# Interface substitutions in a minibinder against a bacterial pyridoxamine 5'-phosphate oxidase domain protein

The starting design was a 65-residue helical minibinder that laid its first and third helices against the target, a bacterial pyridoxamine 5'-phosphate oxidase N-terminal domain-containing protein. All structures were generated computationally, and effects on binding were predicted from those models rather than measured.

Target sequence: MQALNQEVIEAWENREGAIVLTTISPEGIPNAIYAGCVYLHENKQIVVADNYFNKTKQNIENGSKGSILFLTKERKSYQLKGTFSYHHQGPLYEEMKRINPPQHPGHAAVALHIEEVYKGAERLN

Starting binder sequence: QSEEEQRLAKIQRKQLRRMFDEAKKSKKPKVREQGAKLEAEYLAMPDADHEALHSFIGRAWELLQ

Co-folded model of the target and the binder:
């Protein structure tokens, strides 16, 4: 797993609003959710807290690939595509619990292992 | 303290900055006012530990609901 390019790291830090997390069912039906409890782990992967996942969790458990879509403050669109891992314990889970609002259940930490990076239609890697 | 704790605190402070910025942009005057007050408390604690930072995250989240 490679570290993100500096441009993408800066775009991530300059994001505005919630991100959109997209997964796909085995039947090919997409599910998209807004997520606000997210962070970049070691400049390599995005971690999202599973507070209230439903279909998203089912899709991930069924081996879905997916994406994270975000906008910067300058309204530039970035999309990160890849595979997921789901963590009920361990370092990513414990890290998520420190960042997730304490009012949220924090059932698990979901990591997107980034394979492709896009700025609009342009692939950056 | 440790490199890991310093890294986690940095992420917590980045999250808080986002939450305070969101409160400033709120169309609800109470949210803007309470967000400014909470941010002032936060800035008065430059050496807050991870528990205090996490508490601020919870308070900011509650405000933004």
């Amino acid at each position: 797993m490679q570290a993100l390019n500096q441009e993408v790291i800066e775009a991530w830090e300059n994001r505005e609003g919630a991100i959109v997390l997209t997964t796909i069912s085995p039947e090919g039906i997409p599910n998209a959710i807004y997520a606000g409890c997210v962070y970049l782990h070691e400049n390599k992967q995005i971690v999202v807290a599973d507070n209230y996942f439903n279909k998203t969790k089912q899709n991930i458990e069924n081996g879905s690939k997916g994406s994270i879509l975000f906008l910067t403050k300058e309204r530039k669109s970035y999309q990160l595509k890849g595979t997921f891992s789901y963590h009920h314990q361990g370092p990513l889970y414990e890290e998520m619990k420190r960042i997730n609002p304490p009012q949220h259940p924090g059932h698990a930490a979901v990591a997107l292992h980034i394979e492709e990076v896009y700025k609009g239609a342009e692939r950056l890697n | 303290q440790s490199e890991e704790e310093q890294r986690l605190a940095k992420i917590q402070r980045k999250q808080l900055r986002r939450m305070f910025d969101e409160a400033k942009k709120s169309k609800k005057p109470k949210v803007r006012e309470q967000g400014a007050k909470l941010e002032a408390e936060y800035l008065a604690m430059p050496d807050a530990d991870h528990e205090a930072l996490h508490s601020f995250i919870g308070r900011a989240w509650e405000l933004l609901q």

Binder helix 1 ran along the target helix carrying E95, R98 and I99. Binder L8 and I11 supplied nonpolar packing, and Q12 hydrogen-bonded to the backbone of target R98. Binder E5, R7, K14 and K25 formed salt bridges with target R98, E95, E13 and E16, respectively. On binder helix 3, H54, I57, G58 and W61 met the target loop running from N100 to H104.

Each mutant was made by substituting binder residues in the incumbent, the best design up to that point, and was compared with it.

## 1. E5D

Predicted binding was essentially unchanged by E5D. The helix 1 glutamate had formed a salt bridge with target R98, whereas the shorter aspartate made no stable target contact. That bridge appeared to contribute little in the starting design, which remained the incumbent.

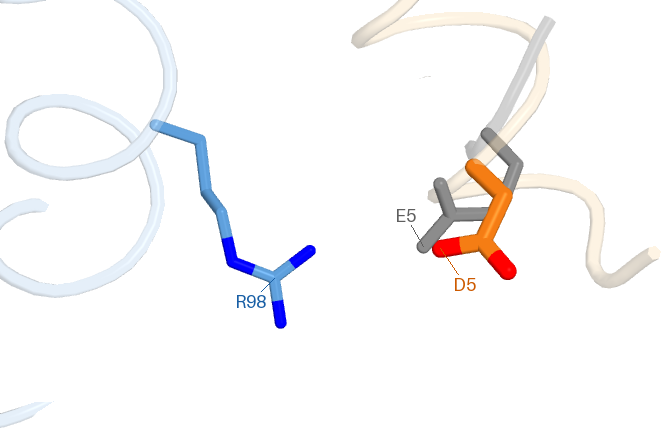
Binder E5D beside target R98, with the old side chain in gray, the new one in orange and the target in blue. Throughout, dashed lines are the polar contacts of just the one model drawn; the description keeps to bonds found in a majority of the models.

## 2. W61L

W61L was predicted to impair binding severely and was dropped. On helix 3, the tryptophan had rested against target P101, Q103 and H104 and hydrogen-bonded to H104. The mutant could not be placed reliably on the target. Leucine has neither the broad ring nor the side-chain hydrogen-bond donor of tryptophan, and either loss may have mattered.

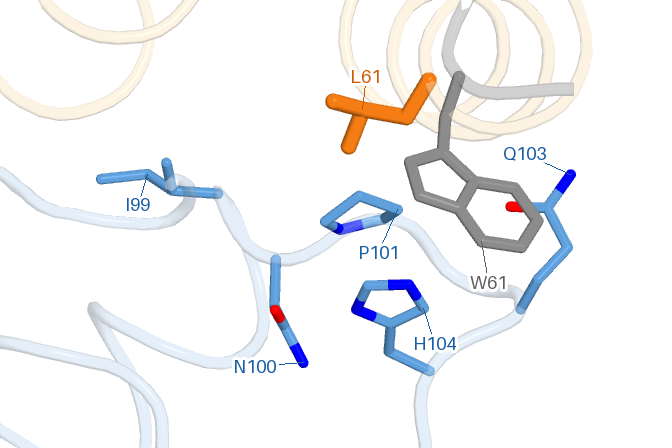
Binder W61L, overlaid on the earlier design's pose, with target I99, N100, P101, Q103 and H104.

## 3. E4Q and I57V

The mutant carrying E4Q and I57V ranked worse and was not kept. E4Q removed a helix 1 negative charge near target E95, while I57V shortened a helix 3 side chain that had leaned on target P101. No dependable binding arrangement emerged. Lost packing may have outweighed any relief of repulsion, but the two effects were not separated.

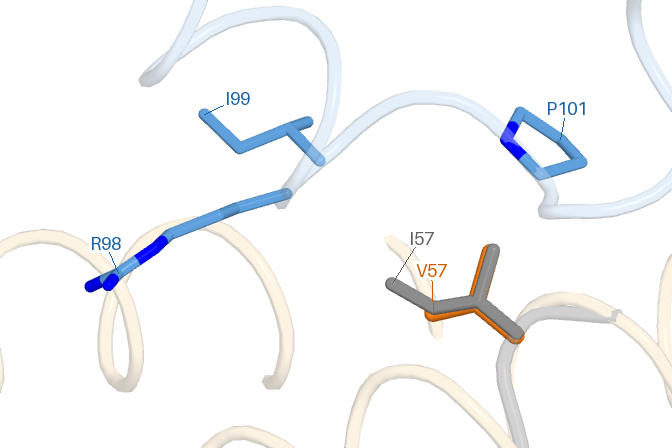
Binder I57V with target R98, I99 and P101.

## 4. Q12K

Predicted binding was greatly reduced by Q12K, so the starting design stayed in place. The glutamine on helix 1 had hydrogen-bonded to the backbone of target R98, and with lysine the binder's position became uncertain. A neutral amide probably suited this backbone site better than a longer, charged side chain.

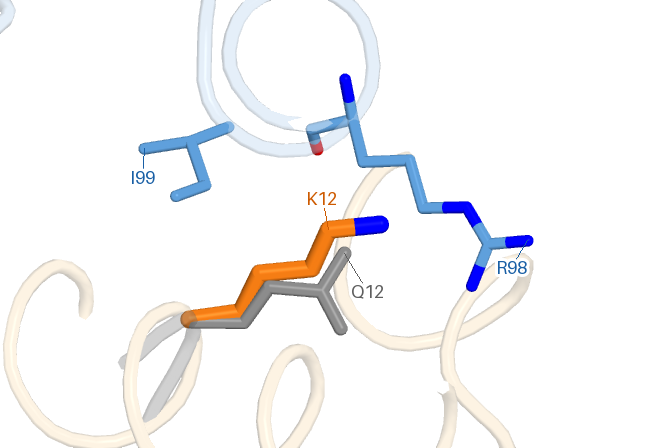
Binder Q12K, overlaid on the earlier design's pose, with target R98 and I99.

## 5. Y42F

Y42F was predicted to improve binding, and the mutant became the incumbent. The substitution removed a hydroxyl group on helix 2, where neither residue made a persistent target contact. Elsewhere, binder E5 lost its salt bridge with target R98. These contacts did not explain the gain, although an indirect effect on the packing of the binder's helices was possible.

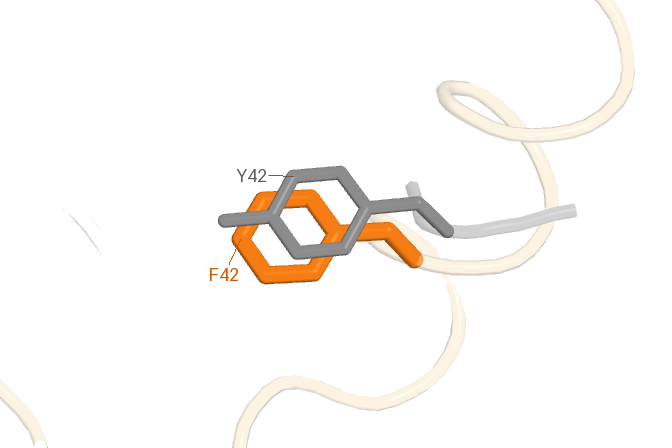
Binder Y42F, with no target residue near enough to be drawn.

## 6. L8V

L8V ranked better and was carried forward alongside Y42F. In the incumbent, this helix 1 leucine lay against target R98 and I99. Valine kept only the R98 contact, while binder E4 gained a salt bridge with the same arginine. The more compact side chain may have let the helix settle favorably around R98 while still covering its nonpolar stem.

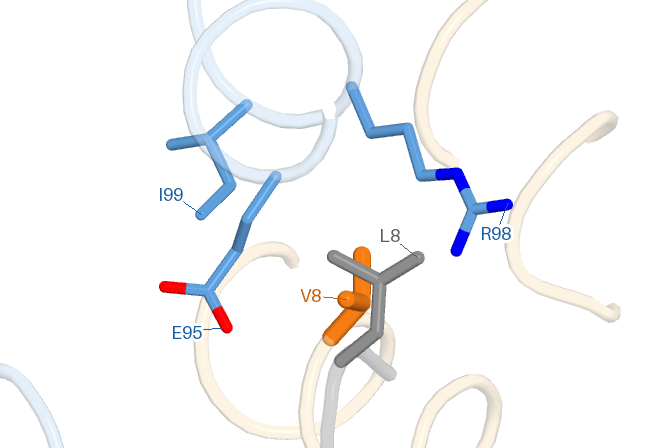
Binder L8V with target E95, R98 and I99.

## 7. Q12R and R18K

Together, Q12R and R18K were predicted to be highly damaging, and neither was retained. On helix 1, Q12 had bonded to the backbone of target R98, and R18 had lain against target R15 despite their like charges. The mutant's modelled placement was unreliable. Losing the glutamine was a plausible cause given Q12K, though R18K may also have contributed.

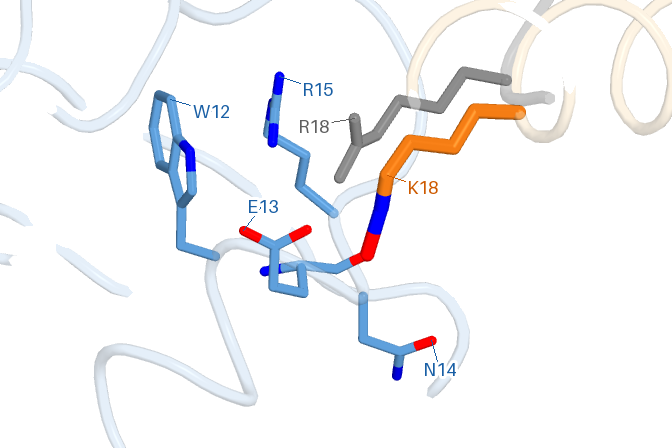
Binder R18K with target W12, E13, N14 and R15.

## 8. E5D and K25R

Combining E5D with K25R improved predicted binding, and both helix 1 substitutions entered the incumbent. Binder E5 had by now only grazed target R98, whereas D5 formed a salt bridge with it. Binder H50 also gained a hydrogen bond to that arginine. At position 25, a salt bridge with target E16 gave way to marginal contact.

Closer engagement of target R98 may have driven the gain. However, E5D alone had been neutral in the starting design and K25R was not tested alone, so neither could take the credit.

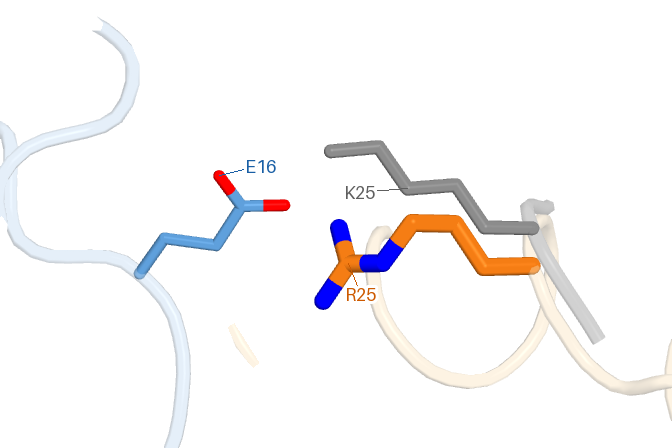
Binder K25R with target E16.

## 9. Q12M

Q12M was predicted to impair binding and was set aside. Methionine packed against target I99 but gave up the glutamine's hydrogen bond to the backbone of target R98. Binder V8 also reached I99, binder H50 shifted its hydrogen bond from the side chain of R98 to its backbone, and binder H54 lost its bond to the backbone of target K97. The added nonpolar contact apparently failed to make up for the disturbed hydrogen bonding.

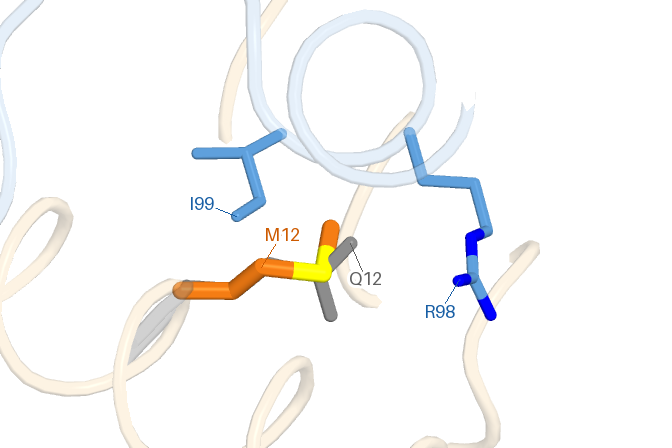
Binder Q12M with target R98 and I99.

## 10. Q12K and R18Y

With Q12K and R18Y, the design ranked far worse, leaving the incumbent unchanged. Binder Q12 had held the backbone of target R98, while binder R18 had packed against target R15 and hydrogen-bonded to its backbone. The mutant found no well-defined position. Because Q12K had already been very damaging alone, this result said little about tyrosine at position 18.

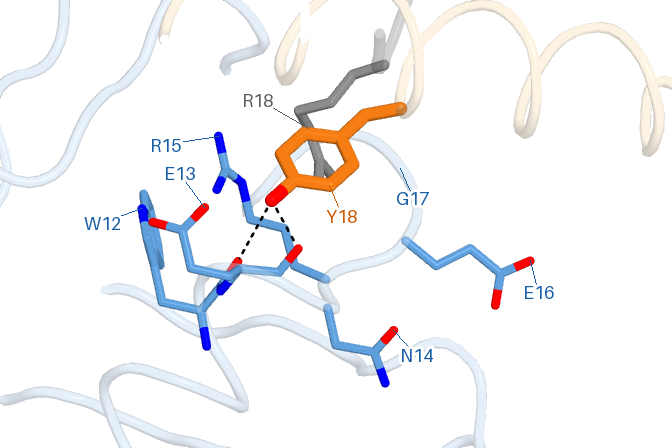
Binder R18Y with the target segment from W12 to G17.

## 11. K14Y and H54S

Predicted binding fell sharply with K14Y and H54S, and the pair was discarded. K14 on helix 1 had packed against target E13 and formed a salt bridge with it. H54 on helix 3 had hydrogen-bonded to the backbone of target K97 and N100 while touching R98 and P102. Tyrosine lacks the charge for the salt bridge, and serine was probably too short to replace histidine. The modelled complex was too uncertain to show which mattered more.

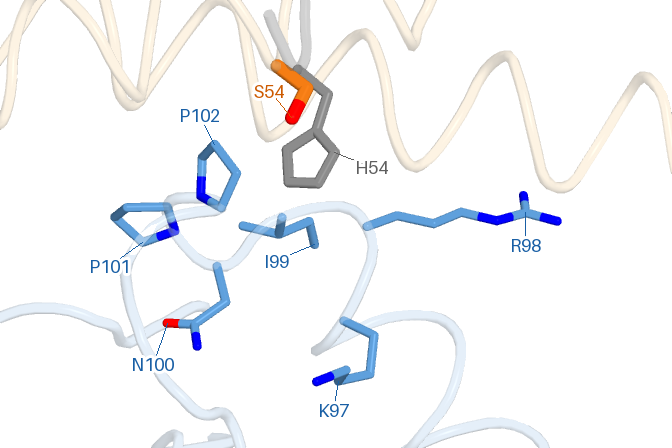
Binder H54S with the target segment from K97 to P102.

## 12. I11L and H54W

I11L with H54W was predicted to impair binding greatly and was not carried forward. I11 on helix 1 had sat against target Y39 and I99, and leucine changed the branching at that nonpolar contact. Tryptophan may have been too bulky for the place where H54 bonded to the backbone of target K97 and N100. No convincing docked arrangement was obtained, and neither substitution was tested separately.

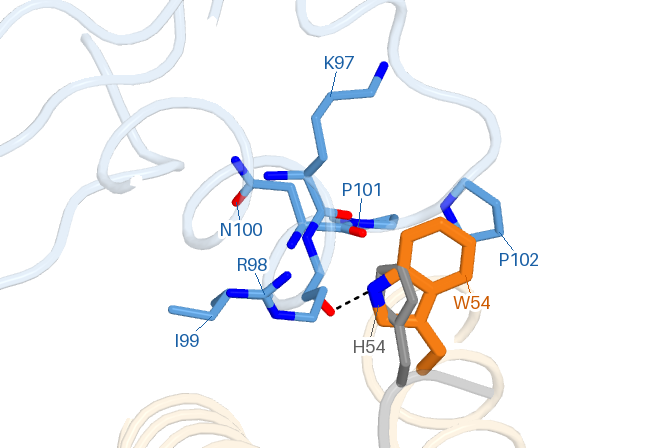
Binder H54W with the target segment from K97 to P102.

## 13. E4A and A9V

The pair E4A and A9V was predicted to be advantageous and gave a new incumbent. By this stage, binder E4 lay near the like-charged target E95 and no longer bridged to target R98. Alanine removed the charge and only brushed R98. Position 9, also on helix 1, had no lasting target contact before or after. Relief of repulsion was a reasonable explanation, but an indirect contribution from V9 could not be excluded.

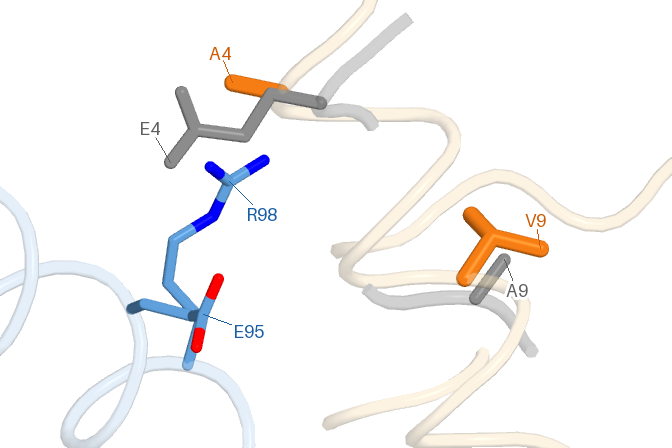
Binder E4A and A9V with target E95 and R98.

## 14. V8A

V8A ranked far worse, so valine was kept. Alanine still touched target R98, but binder H50 lost its hydrogen bond to that residue. A lone methyl group may have been too small to support the arginine between binder helices 1 and 3. The benefit of shrinking leucine to valine thus did not extend to alanine.

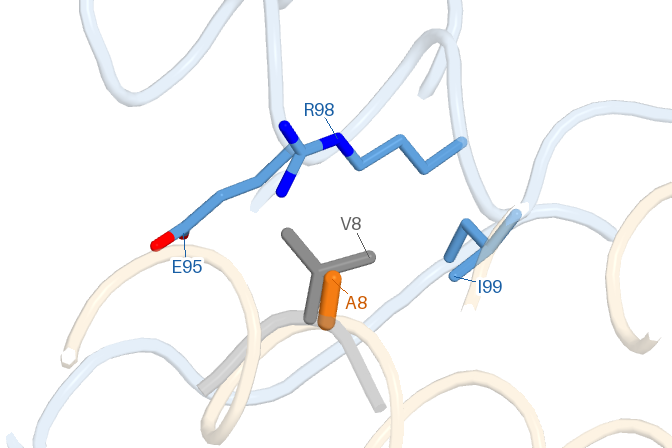
Binder V8A with target E95, R98 and I99.

## 15. D5H and E62R

D5H and E62R together greatly reduced predicted binding and were rejected. In the incumbent, D5 on helix 1 formed a salt bridge with target R98, and E62 on helix 3 hydrogen-bonded to target Q103. The mutant lacked both carboxylates and could not be docked with confidence. Histidine is a poor charge partner for arginine, and an arginine side chain cannot accept hydrogen bonds as glutamate does, so either substitution could have been responsible.

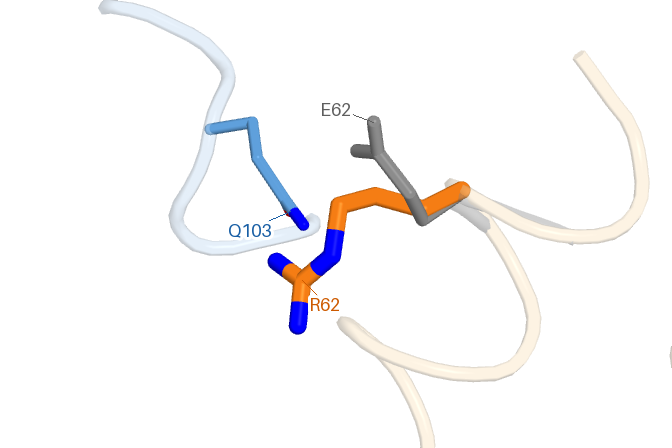
Binder E62R, overlaid on the earlier design's pose, with target Q103.

## 16. V8L and G58N

The mutant with V8L and G58N ranked far worse, and the incumbent stood. Binder V8 had rested on target R98, and the backbone of G58 on helix 3 had hydrogen-bonded to target Q103. Both substitutions added bulk, and the resulting binding geometry was uncertain. Asparagine may have blocked a close approach to the loop that glycine allowed.

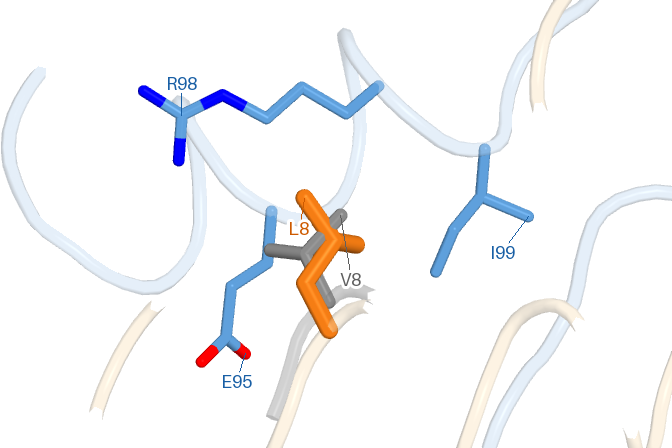
Binder V8L with target E95, R98 and I99.

## 17. V8L

On its own, V8L was predicted to impair binding and was not adopted. Leucine touched target I99 as well as R98, but binder D5 lost its salt bridge with R98. As in mutant 6, valine was favored despite its narrower contact, perhaps because it left room for polar partners to reach the arginine. The drop was smaller than in mutant 16, suggesting that G58N had added a penalty there.

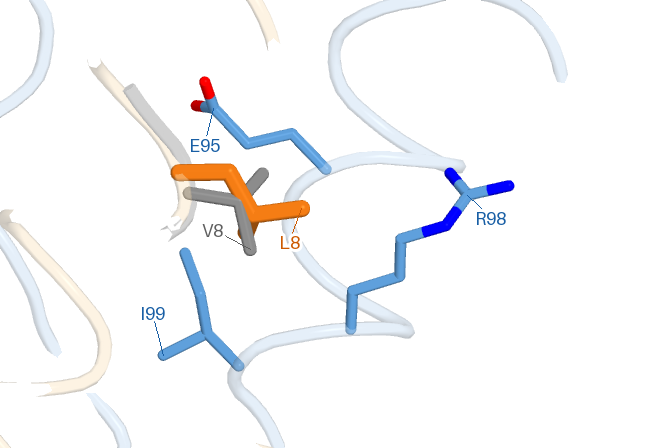
Binder V8L as a single substitution, with target E95, R98 and I99.

## 18. A4T and Q12E

A4T combined with Q12E was predicted to be very damaging, and the incumbent was retained. Binder A4 had made only glancing contact with target R98, whereas Q12 had bonded to its backbone. The mutant had no trustworthy placement. Glutamate matches glutamine in size but lacks its hydrogen-bond donor, a likely problem beside a backbone carbonyl. Threonine, which favors helices less than alanine, may have added to the loss.

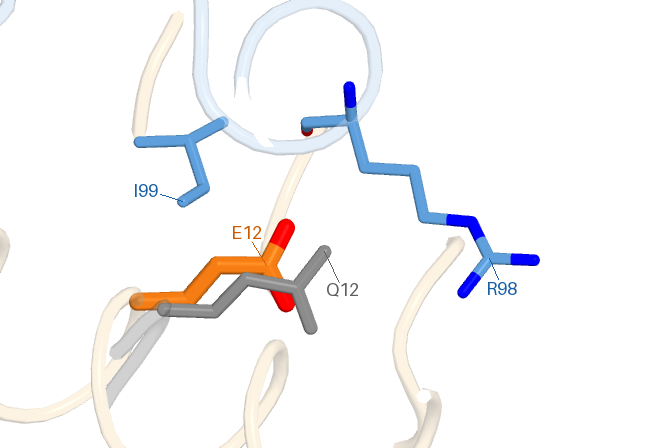
Binder Q12E with target R98 and I99.

## The final design

The best design was mutant 13, which carried E4A, E5D, L8V, A9V, K25R and Y42F. It ranked far better than the starting design, and its interface was predicted with confidence.

Final binder sequence: QSEADQRVVKIQRKQLRRMFDEAKRSKKPKVREQGAKLEAEFLAMPDADHEALHSFIGRAWELLQ

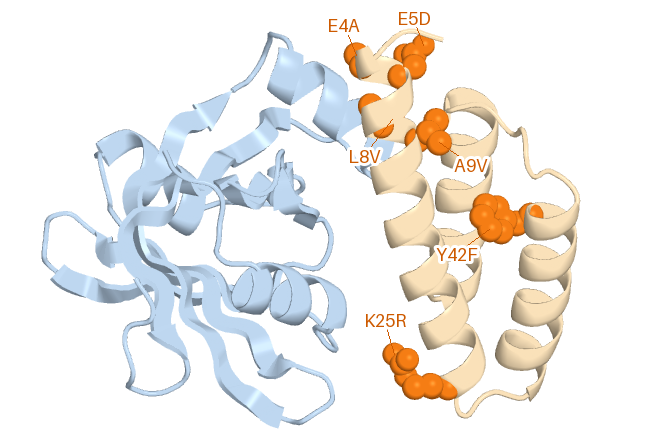
The final complex, with the target in pale blue, the binder in pale orange and side chains that differ from the start as orange spheres.

## What the predictions favored for this target

The predictions favored a binder that surrounded target R98 and held the neighboring backbone and loop. On helix 1, this meant a medium-sized nonpolar residue at position 8, where valine outranked leucine and alanine, and glutamine at position 12 to bond to the target backbone. Every mutant that replaced that glutamine ranked lower. Binder D5 and H50 gave R98 its polar partners, while binder I11 covered target Y39 and I99 and binder K14 paired with target E13.

On helix 3, the clearest preference was for the large, hydrogen-bonding ring of W61 against target P101, Q103 and H104. The predictions also favored keeping binder H54 for backbone hydrogen bonds, I57 for nonpolar packing, G58 for close approach and E62 as a hydrogen-bond acceptor. For these residues, as for I11 and K14, the evidence came only from paired substitutions.

The changes to avoid were charged or nonpolar replacements for binder Q12, too much or too little bulk at position 8, loss of the W61 ring and, less certainly, a negative charge beside target E95. Extra contact with target I99 did not by itself improve predicted binding, whereas phenylalanine at binder position 42 did so without any stable target contact.